A nanobody against a Brassica La-type RNA-binding domain

A tyrosine stood out from one helix of the target, an HTH La-type RNA-binding domain-containing protein from Brassica, on a surface that mixed aromatic rings with acidic and basic side chains. The binder was a 119-residue nanobody. All structures and effects on binding described here came from computer prediction, and none was measured.

Target sequence: MTVSDFSDIPHLRRLALVSDLSSRIVSQIEYYFSDENLVSDDYLKSLMDNQGWVDVFFIAEFRRIKALTDDIDLILRSMGSSTTVEVQVLRLRKRHGWERWILP

Starting nanobody: QVKLQESGGGLVQPGESLTLSCAVSVRDFSDFIFGWYRQAPGKQREMVASIGRRGRTYYLDSVKGRFTVSRDNTKNTVKLQMNSLKPEDTAIYYCNALDYVGGQNEDYWGQGTQVTVSS

Here is the predicted structure of the unmutated complex.
Amino acid sequence: MTVSDFSDIPHLRRLALVSDLSSRIVSQIEYYFSDENLVSDDYLKSLMDNQGWVDVFFIAEFRRIKALTDDIDLILRSMGSSTTVEVQVLRLRKRHGWERWILP
Amino acid sequence: QVKLQESGGGLVQPGESLTLSCAVSVRDFSDFIFGWYRQAPGKQREMVASIGRRGRTYYLDSVKGRFTVSRDNTKNTVKLQMNSLKPEDTAIYYCNALDYVGGQNEDYWGQGTQVTVSS
Repeated sequence: MTVSDFSDIPHLRRLALVSDLSSRIVSQIEYYFSDENLVSDDYLKSLMDNQGWVDVFFIAEFRRIKALTDDIDLILRSMGSSTTVEVQVLRLRKRHGWERWILP
Repeated sequence: QVKLQESGGGLVQPGESLTLSCAVSVRDFSDFIFGWYRQAPGKQREMVASIGRRGRTYYLDSVKGRFTVSRDNTKNTVKLQMNSLKPEDTAIYYCNALDYVGGQNEDYWGQGTQVTVSS
């Protein structure tokens, strides 16, 4: 008998799947708001308000996010752990240096 | 592969309306984000409106309340209803189809349709 016998409990397996999904959501959205992406991403920059905020509903429309989840609350909860993207109600912003990316 | 053809442009007087239409020839129409852009002589092209896969819309502040973007996933068309037109709206209007993946986005453009609002 191994420790893996306890890992077959359906609840624990579901928790592991959700944690992996959340990590994928965070990684993808952190890339969108990275300097590496923003230098060439005119569409995302066009969606920013004058304080750099983007409605999560636009981000949920992105193909790679839609492939992960349709759940807006999961996206927002997952992003709470990000050190590079911040959440305010239903909006997301690059945490540091967002001012650089605001279109005139 | 992906072809976009705009129509509906023309010459109108201030306060009048126009409907622009974009016929999109593509296999996976529902996977695209669509946008309307405009470019006036001597100015940079700017996004006027955008509509996502589920119908979420974005509008440039100067057209909000006057313009409405829509998509018909069964007829593969995107439309821009332009009401209360002003001379400042004079431009070539372009339909854009975007498969958004981040910095390596692939997008496609139509040839444009002229909208002229007399002064």

Residues are numbered sequentially along each chain, without an antibody numbering scheme. That tyrosine, target Y43, was surrounded by binder I33 from CDR1, M47 from the framework, S50 from CDR2 and L98 from CDR3. CDR2 also lay along target F57, F58 and E61, while CDR3 reached target Y32, D41, F62 and R63. Each mutant was built on the running best, initially the starting nanobody, and compared with it.

V101L lengthened a CDR3 side chain that rested against target R64. It was predicted to preserve affinity. Leucine made the same contact, so the extra carbon apparently found nothing more to do, and valine stayed.

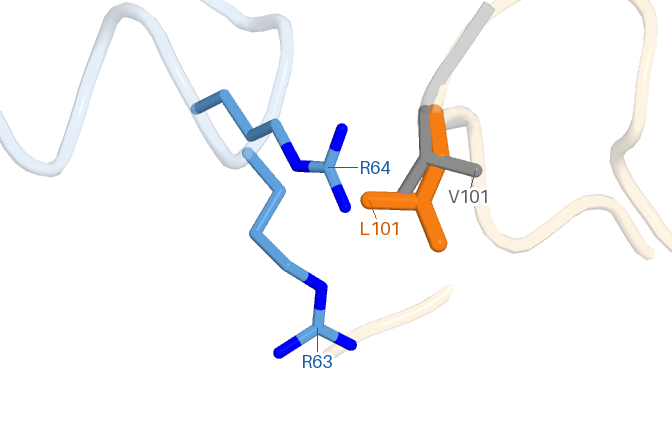
V101L near target R63 and R64, with the old side chain gray, the new one orange and target residues blue. The close-ups each come from a single predicted structure, whose polar contacts are dashed; only those that persist from model to model count as bonds in the text.

S50Y replaced the small CDR2 serine that hydrogen-bonded to target Y43. The modelled bond with the target was weaker than in the running best. The new ring lay against target F58 and E61, the hydrogen bond disappeared, and binder I33 and M47 also lost touch with Y43. A bulky residue here probably disrupted the cluster around the target tyrosine, and it was not kept.

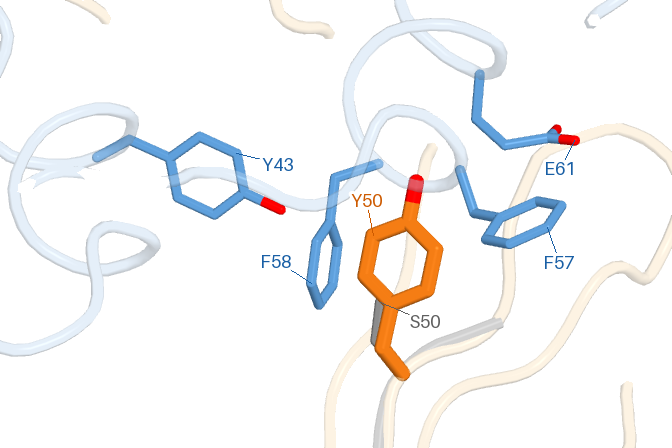
S50Y with target Y43, F57, F58 and E61.

G55R/R56N/Y58L/Y100I changed CDR2 and CDR3 together. Binder G55 had grazed target E61, and R56 had leaned on target F57, F58 and E61. Binder Y58 had met target L47, F58 and the S46 backbone, while Y100 had touched target Y32, Y43 and F62 and hydrogen-bonded to D41. The mutant was expected to weaken binding greatly and was dropped. The model could not place it reliably, so no single mutation could be blamed.

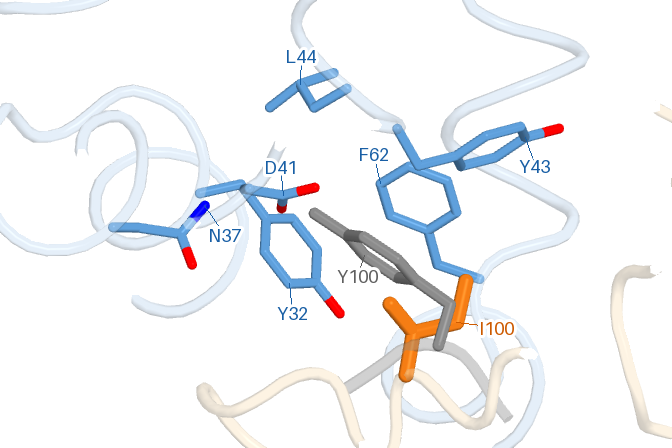
Y100I among target Y32, D41, Y43 and F62.

Y100V alone altered the CDR3 tyrosine lodged among target Y32, D41, Y43 and F62. The predicted outcome was a large loss of affinity, with no dependable binding geometry. Valine is short and has no polar group, so it presumably could neither fill this aromatic hollow nor hydrogen-bond to D41. Tyrosine remained.

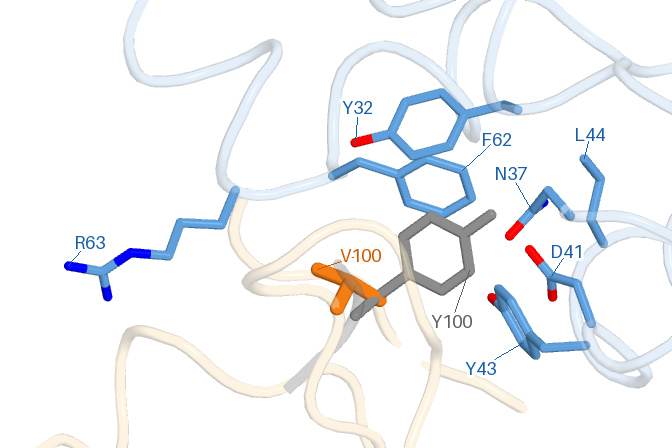
Y100V with target Y32, D41, Y43, F62 and R63.

D99R reversed the charge of the CDR3 aspartate that formed a salt bridge with target R63. This binder was computed to grip the target far worse, and its position on the target became uncertain. The likely cause was that an attraction had been exchanged for repulsion between arginines. Aspartate stayed.

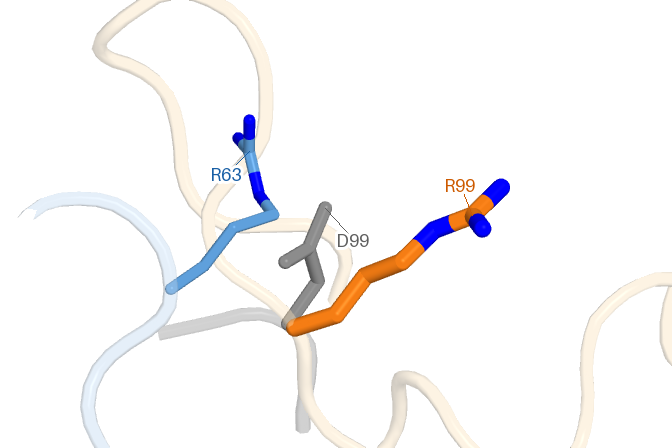
D99R beside target R63.

I33V/Y58R/L98Y/G103L involved all three loops. Binder I33 and L98 had flanked target Y43, Y58 had met target S46, L47 and F58, and the G103 backbone had hydrogen-bonded to target N37 and S40. The predicted outcome was a severe loss of binding. No trustworthy complex emerged to separate the effects, and the set was discarded.

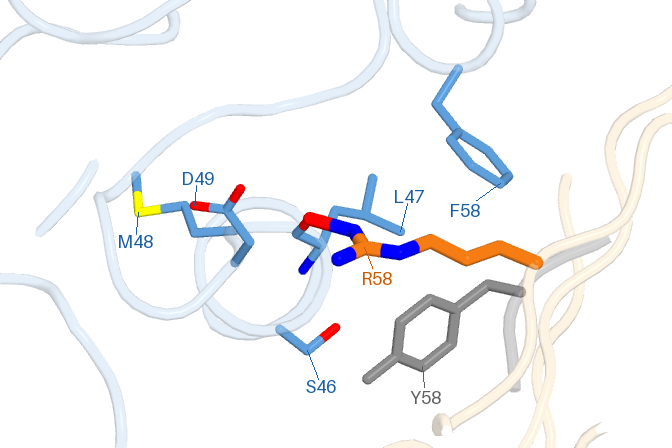
Y58R near target S46, L47 and F58.

R53S shortened a CDR2 arginine that hydrogen-bonded to target E61 but also pressed against the like-charged target R63. Compared with the running best, it was predicted to enhance affinity. Serine kept the bonds to E61 and left R63 alone, and the backbone of binder G55 gained a bond to E61. Relief of charge repulsion was the probable benefit. R53S entered the running best.

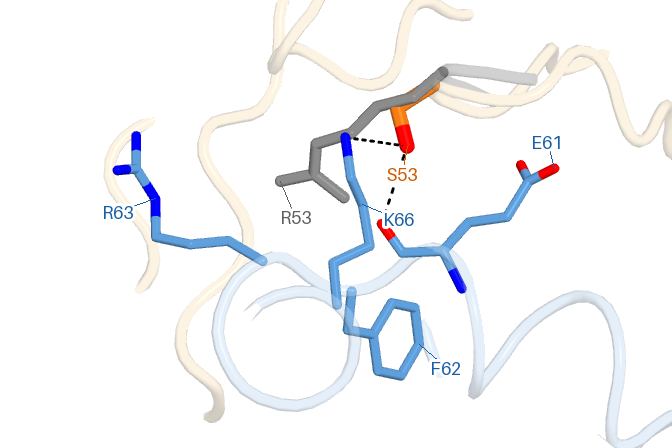
R53S with target E61, F62, R63 and K66.

G55Y added a ring to the CDR2 glycine whose backbone now bonded to target E61. The modelled interaction was about as strong as in the running best. That bond survived, although a backbone bond from binder S53 to E61 was lost. The ring found no partner, suggesting that this position worked through its main chain. Glycine was retained.

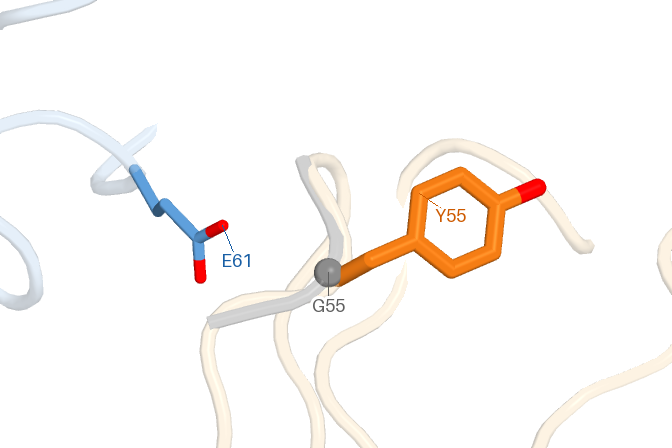
G55Y beside target E61.

R56Y replaced the CDR2 arginine that lay across target F57, F58 and E61, with its backbone bonded to E61. It was expected to improve binding. Tyrosine held these contacts and added a hydrogen bond to target D55, while binder G55 lost its bond to E61. An aromatic ring plausibly suited the phenylalanines better than a flexible, charged chain did. The running best now carried R53S/R56Y.

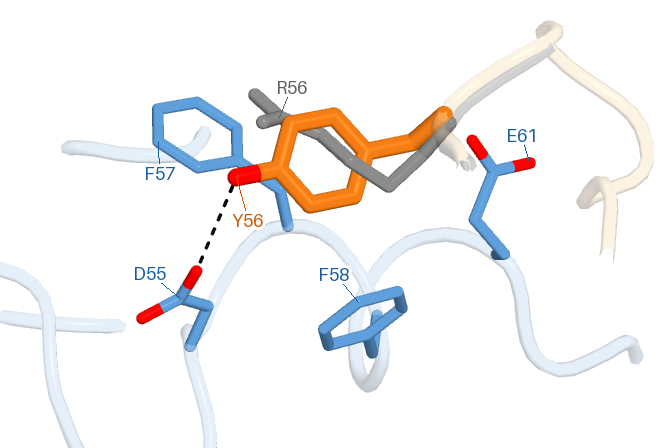
R56Y with target D55, F57, F58 and E61.

S30D placed an acid at a CDR1 position that had no lasting contact with the target. The prediction was essentially no change in affinity. Aspartate only brushed target K66, presumably too loosely for the opposite charges to matter, and it was not adopted.

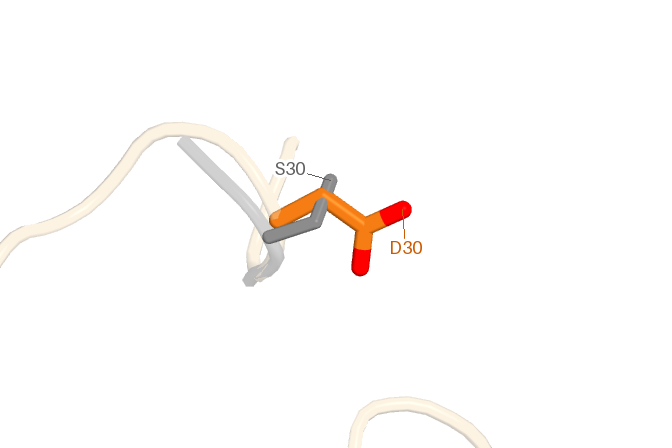
S30D, with no target residue close enough to be drawn.

T57N/Y58F/Y100F/N105T included the removal of two tyrosine hydroxyls. Binder T57 and N105 had skimmed target F58 and D41, respectively, Y58 had rested on target L47 and F58, and Y100 had filled its hollow and bonded to target D41. The mutant was computed to grip the target much worse and was rejected. Phenylalanine at binder position 58 kept the packing, but at 100 it retained only target F62. Losing the polar link to D41 was a plausible cause, though bonds from binder S53, Y56 and G103 also disappeared and Y100F was not tested alone.

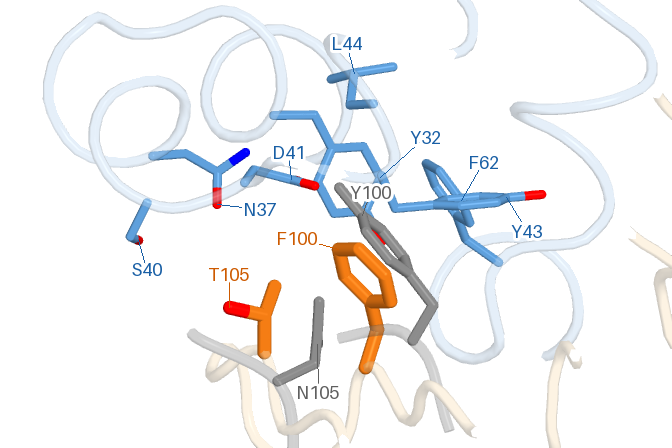
Y100F and N105T near target Y32, N37, D41, Y43 and F62.

I33L/Y56R/L98E/D99W altered binder I33 and L98 beside target Y43, Y56 on the target's F57 and F58 patch, and D99 opposite target R63. The predicted outcome was a large loss of binding. The nanobody shifted, bringing binder L33 to target F57 and R56 toward target D70 and I72. Binder E98 bonded to Y43, but M47 and S50 let go of it, and W99 touched R63 without a salt bridge. These new contacts apparently could not replace the old arrangement, and none of the mutations was kept.

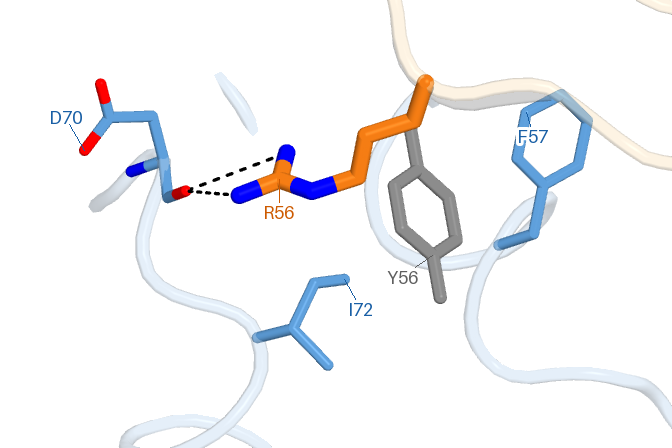
Y56R with target F57, D70 and I72.

G102L enlarged a CDR3 glycine that lightly touched target Y32, N37 and D41. It was predicted to leave affinity about the same. Leucine reached target R64, and the binder's main chain gained bonds to target Y32, R63 and E61, but binder S50, S53 and Y56 each gave up a contact. Gains and losses seemed to cancel, and glycine stayed.

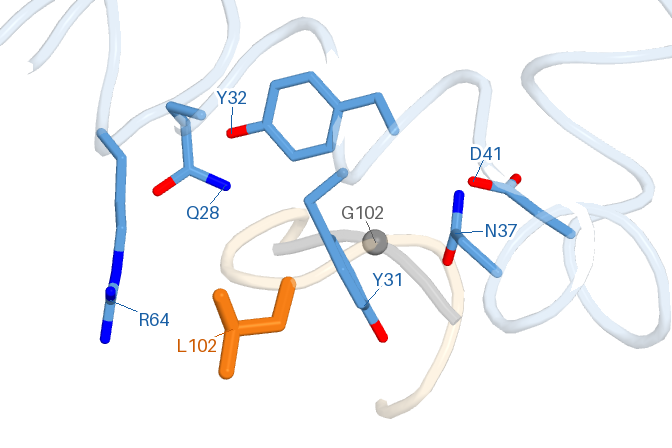
G102L near target Y32, N37, D41 and R64.

S53K/Y56V/D99E/Y100F changed binder S53, which bonded to target E61 and K66, along with Y56 on the phenylalanine patch, D99 at target R63 and Y100 at target D41. Modelled binding was far weaker than in the running best, with no reliable placement, and the mutant was dropped. Restoring a positive charge near R63 and removing both tyrosines may each have contributed. The result could not show whether glutamate alone would serve at 99.

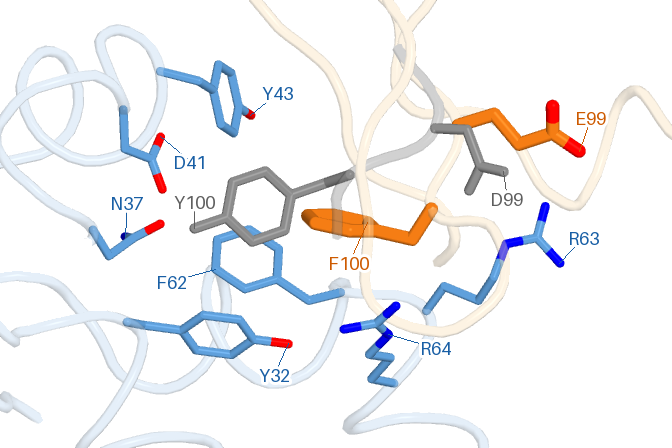
Y100F and D99E with target Y32, D41, Y43, F62 and R63.

G55I/Y58W/G102P/G103Y replaced three glycines and enlarged a ring. Binder G55 and G102 had made only glancing contacts, Y58 had covered target L47 and F58, and the G103 backbone had bonded to target N37. The combination was expected to weaken binding. Tryptophan kept the old packing, and binder P102 and Y103 both reached target Y31, but the N37 bond and a bond from binder S53 to target E61 were lost. The loops may have needed their glycine flexibility, and the set was not adopted.

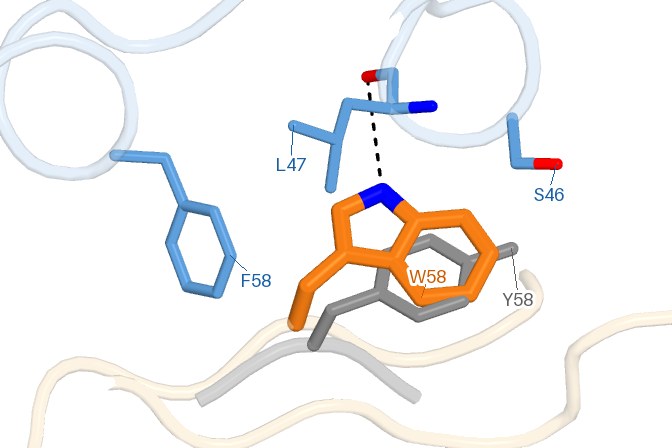
Y58W with target S46, L47 and F58.

R54K/Y56D/D99L/Q104A rearranged several charges. Binder R54 had touched target A60, E61 and K66 and paired with D70, Y56 had covered target F57 and F58, D99 had paired with target R63, and the Q104 backbone had bonded to target S40. The prediction was a loss of affinity. Lysine kept the D70 salt bridge and alanine the S40 bond. However, binder D56 left the phenylalanines and sat near the like-charged E61, while L99 could form no salt bridge. Those two changes were the likeliest culprits, and the running best stood.

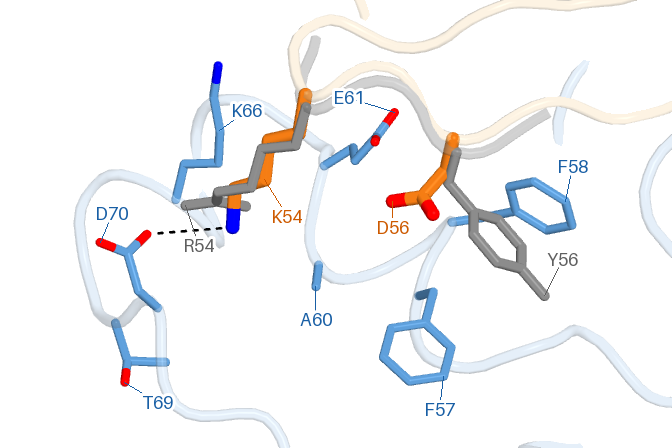
R54K and Y56D near target F57, F58, E61, K66 and D70.

G103S gave a small polar side chain to the CDR3 glycine whose backbone bonded to target N37. This binder was computed to grip the target about the same. Serine kept that bond and added hydrogen bonding to target Y31, perhaps too exposed to water to bring a net benefit. It was not carried forward.

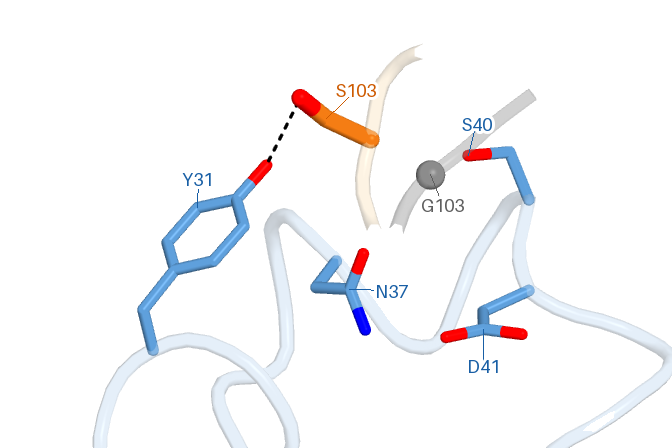
G103S with target Y31, N37, S40 and D41.

F34M/S53G/Y100H/Q104R spanned all three loops. Binder F34 had made no persistent target contact, S53 had bonded to target E61 and K66, Y100 had occupied the hollow by target D41, and the Q104 backbone had bonded to target S40. The predicted outcome was a gain in binding, and all four mutations were kept. Histidine no longer touched target Y43, but it held Y32, F62 and the D41 hydrogen bond and added a main-chain bond to R63. Binder G53 and G55 bonded to E61 through their backbones, the S30 backbone reached K66, and neither M34 nor R104 steadily touched the target. A compact polar ring and a more pliable CDR2 may have let the loops settle closer, but no mutation could be credited individually.

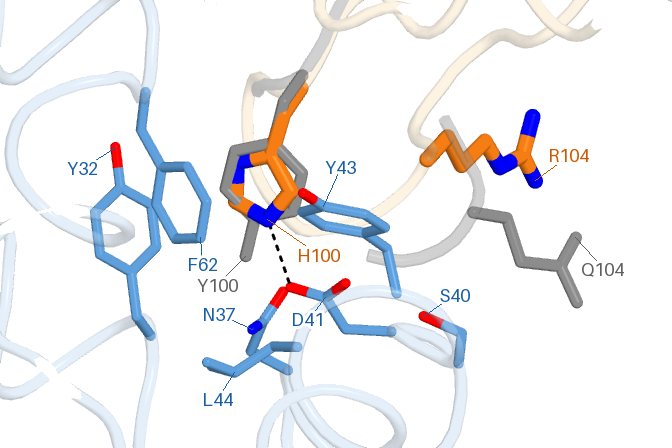
Y100H and Q104R with target Y32, S40, D41, Y43 and F62.

The overall best design thus carried F34M/R53G/R56Y/Y100H/Q104R. It was predicted to bind far better than the starting nanobody, with a confidently modelled interface.

Final nanobody: QVKLQESGGGLVQPGESLTLSCAVSVRDFSDFIMGWYRQAPGKQREMVASIGGRGYTYYLDSVKGRFTVSRDNTKNTVKLQMNSLKPEDTAIYYCNALDHVGGRNEDYWGQGTQVTVSS

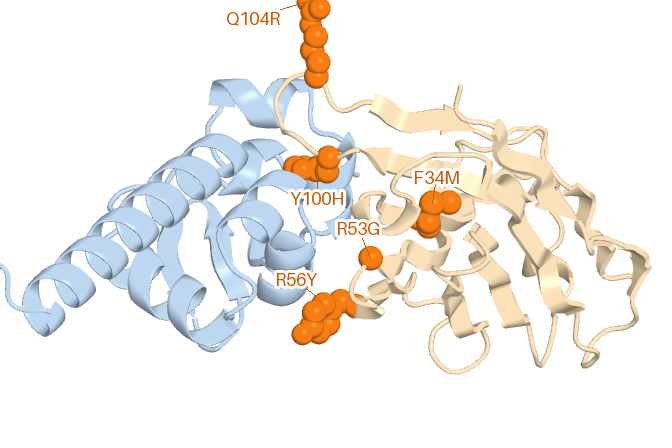
The final complex, with the target pale blue, the binder pale orange and side chains that differ from the start shown as orange spheres.

The predictions favored a close fit around target Y43, supplied by hydrophobic binder I33, M47 and L98 and a small hydrogen-bonding serine at 50. At binder position 100 they favored a ring that could also hydrogen-bond to target D41, either tyrosine or, in the final combination, histidine. Target R63 was best met by aspartate at 99 and a small, uncharged residue at 53. CDR2 presented its backbone to target E61, arginine at 54 toward K66 and D70, and tyrosines at 56 and 58 to the hydrophobic patch of target L47, F57 and F58.

The predictions argued against bulk at binder position 50, positive charge at 53 or 99, and a small aliphatic residue at 100. Less certainly, because the evidence came from combined mutations, they disfavored phenylalanine at 100 and an acid at 56. The single substitutions tried at 30, 55, 101, 102 and 103 were tolerated but brought no predicted gain.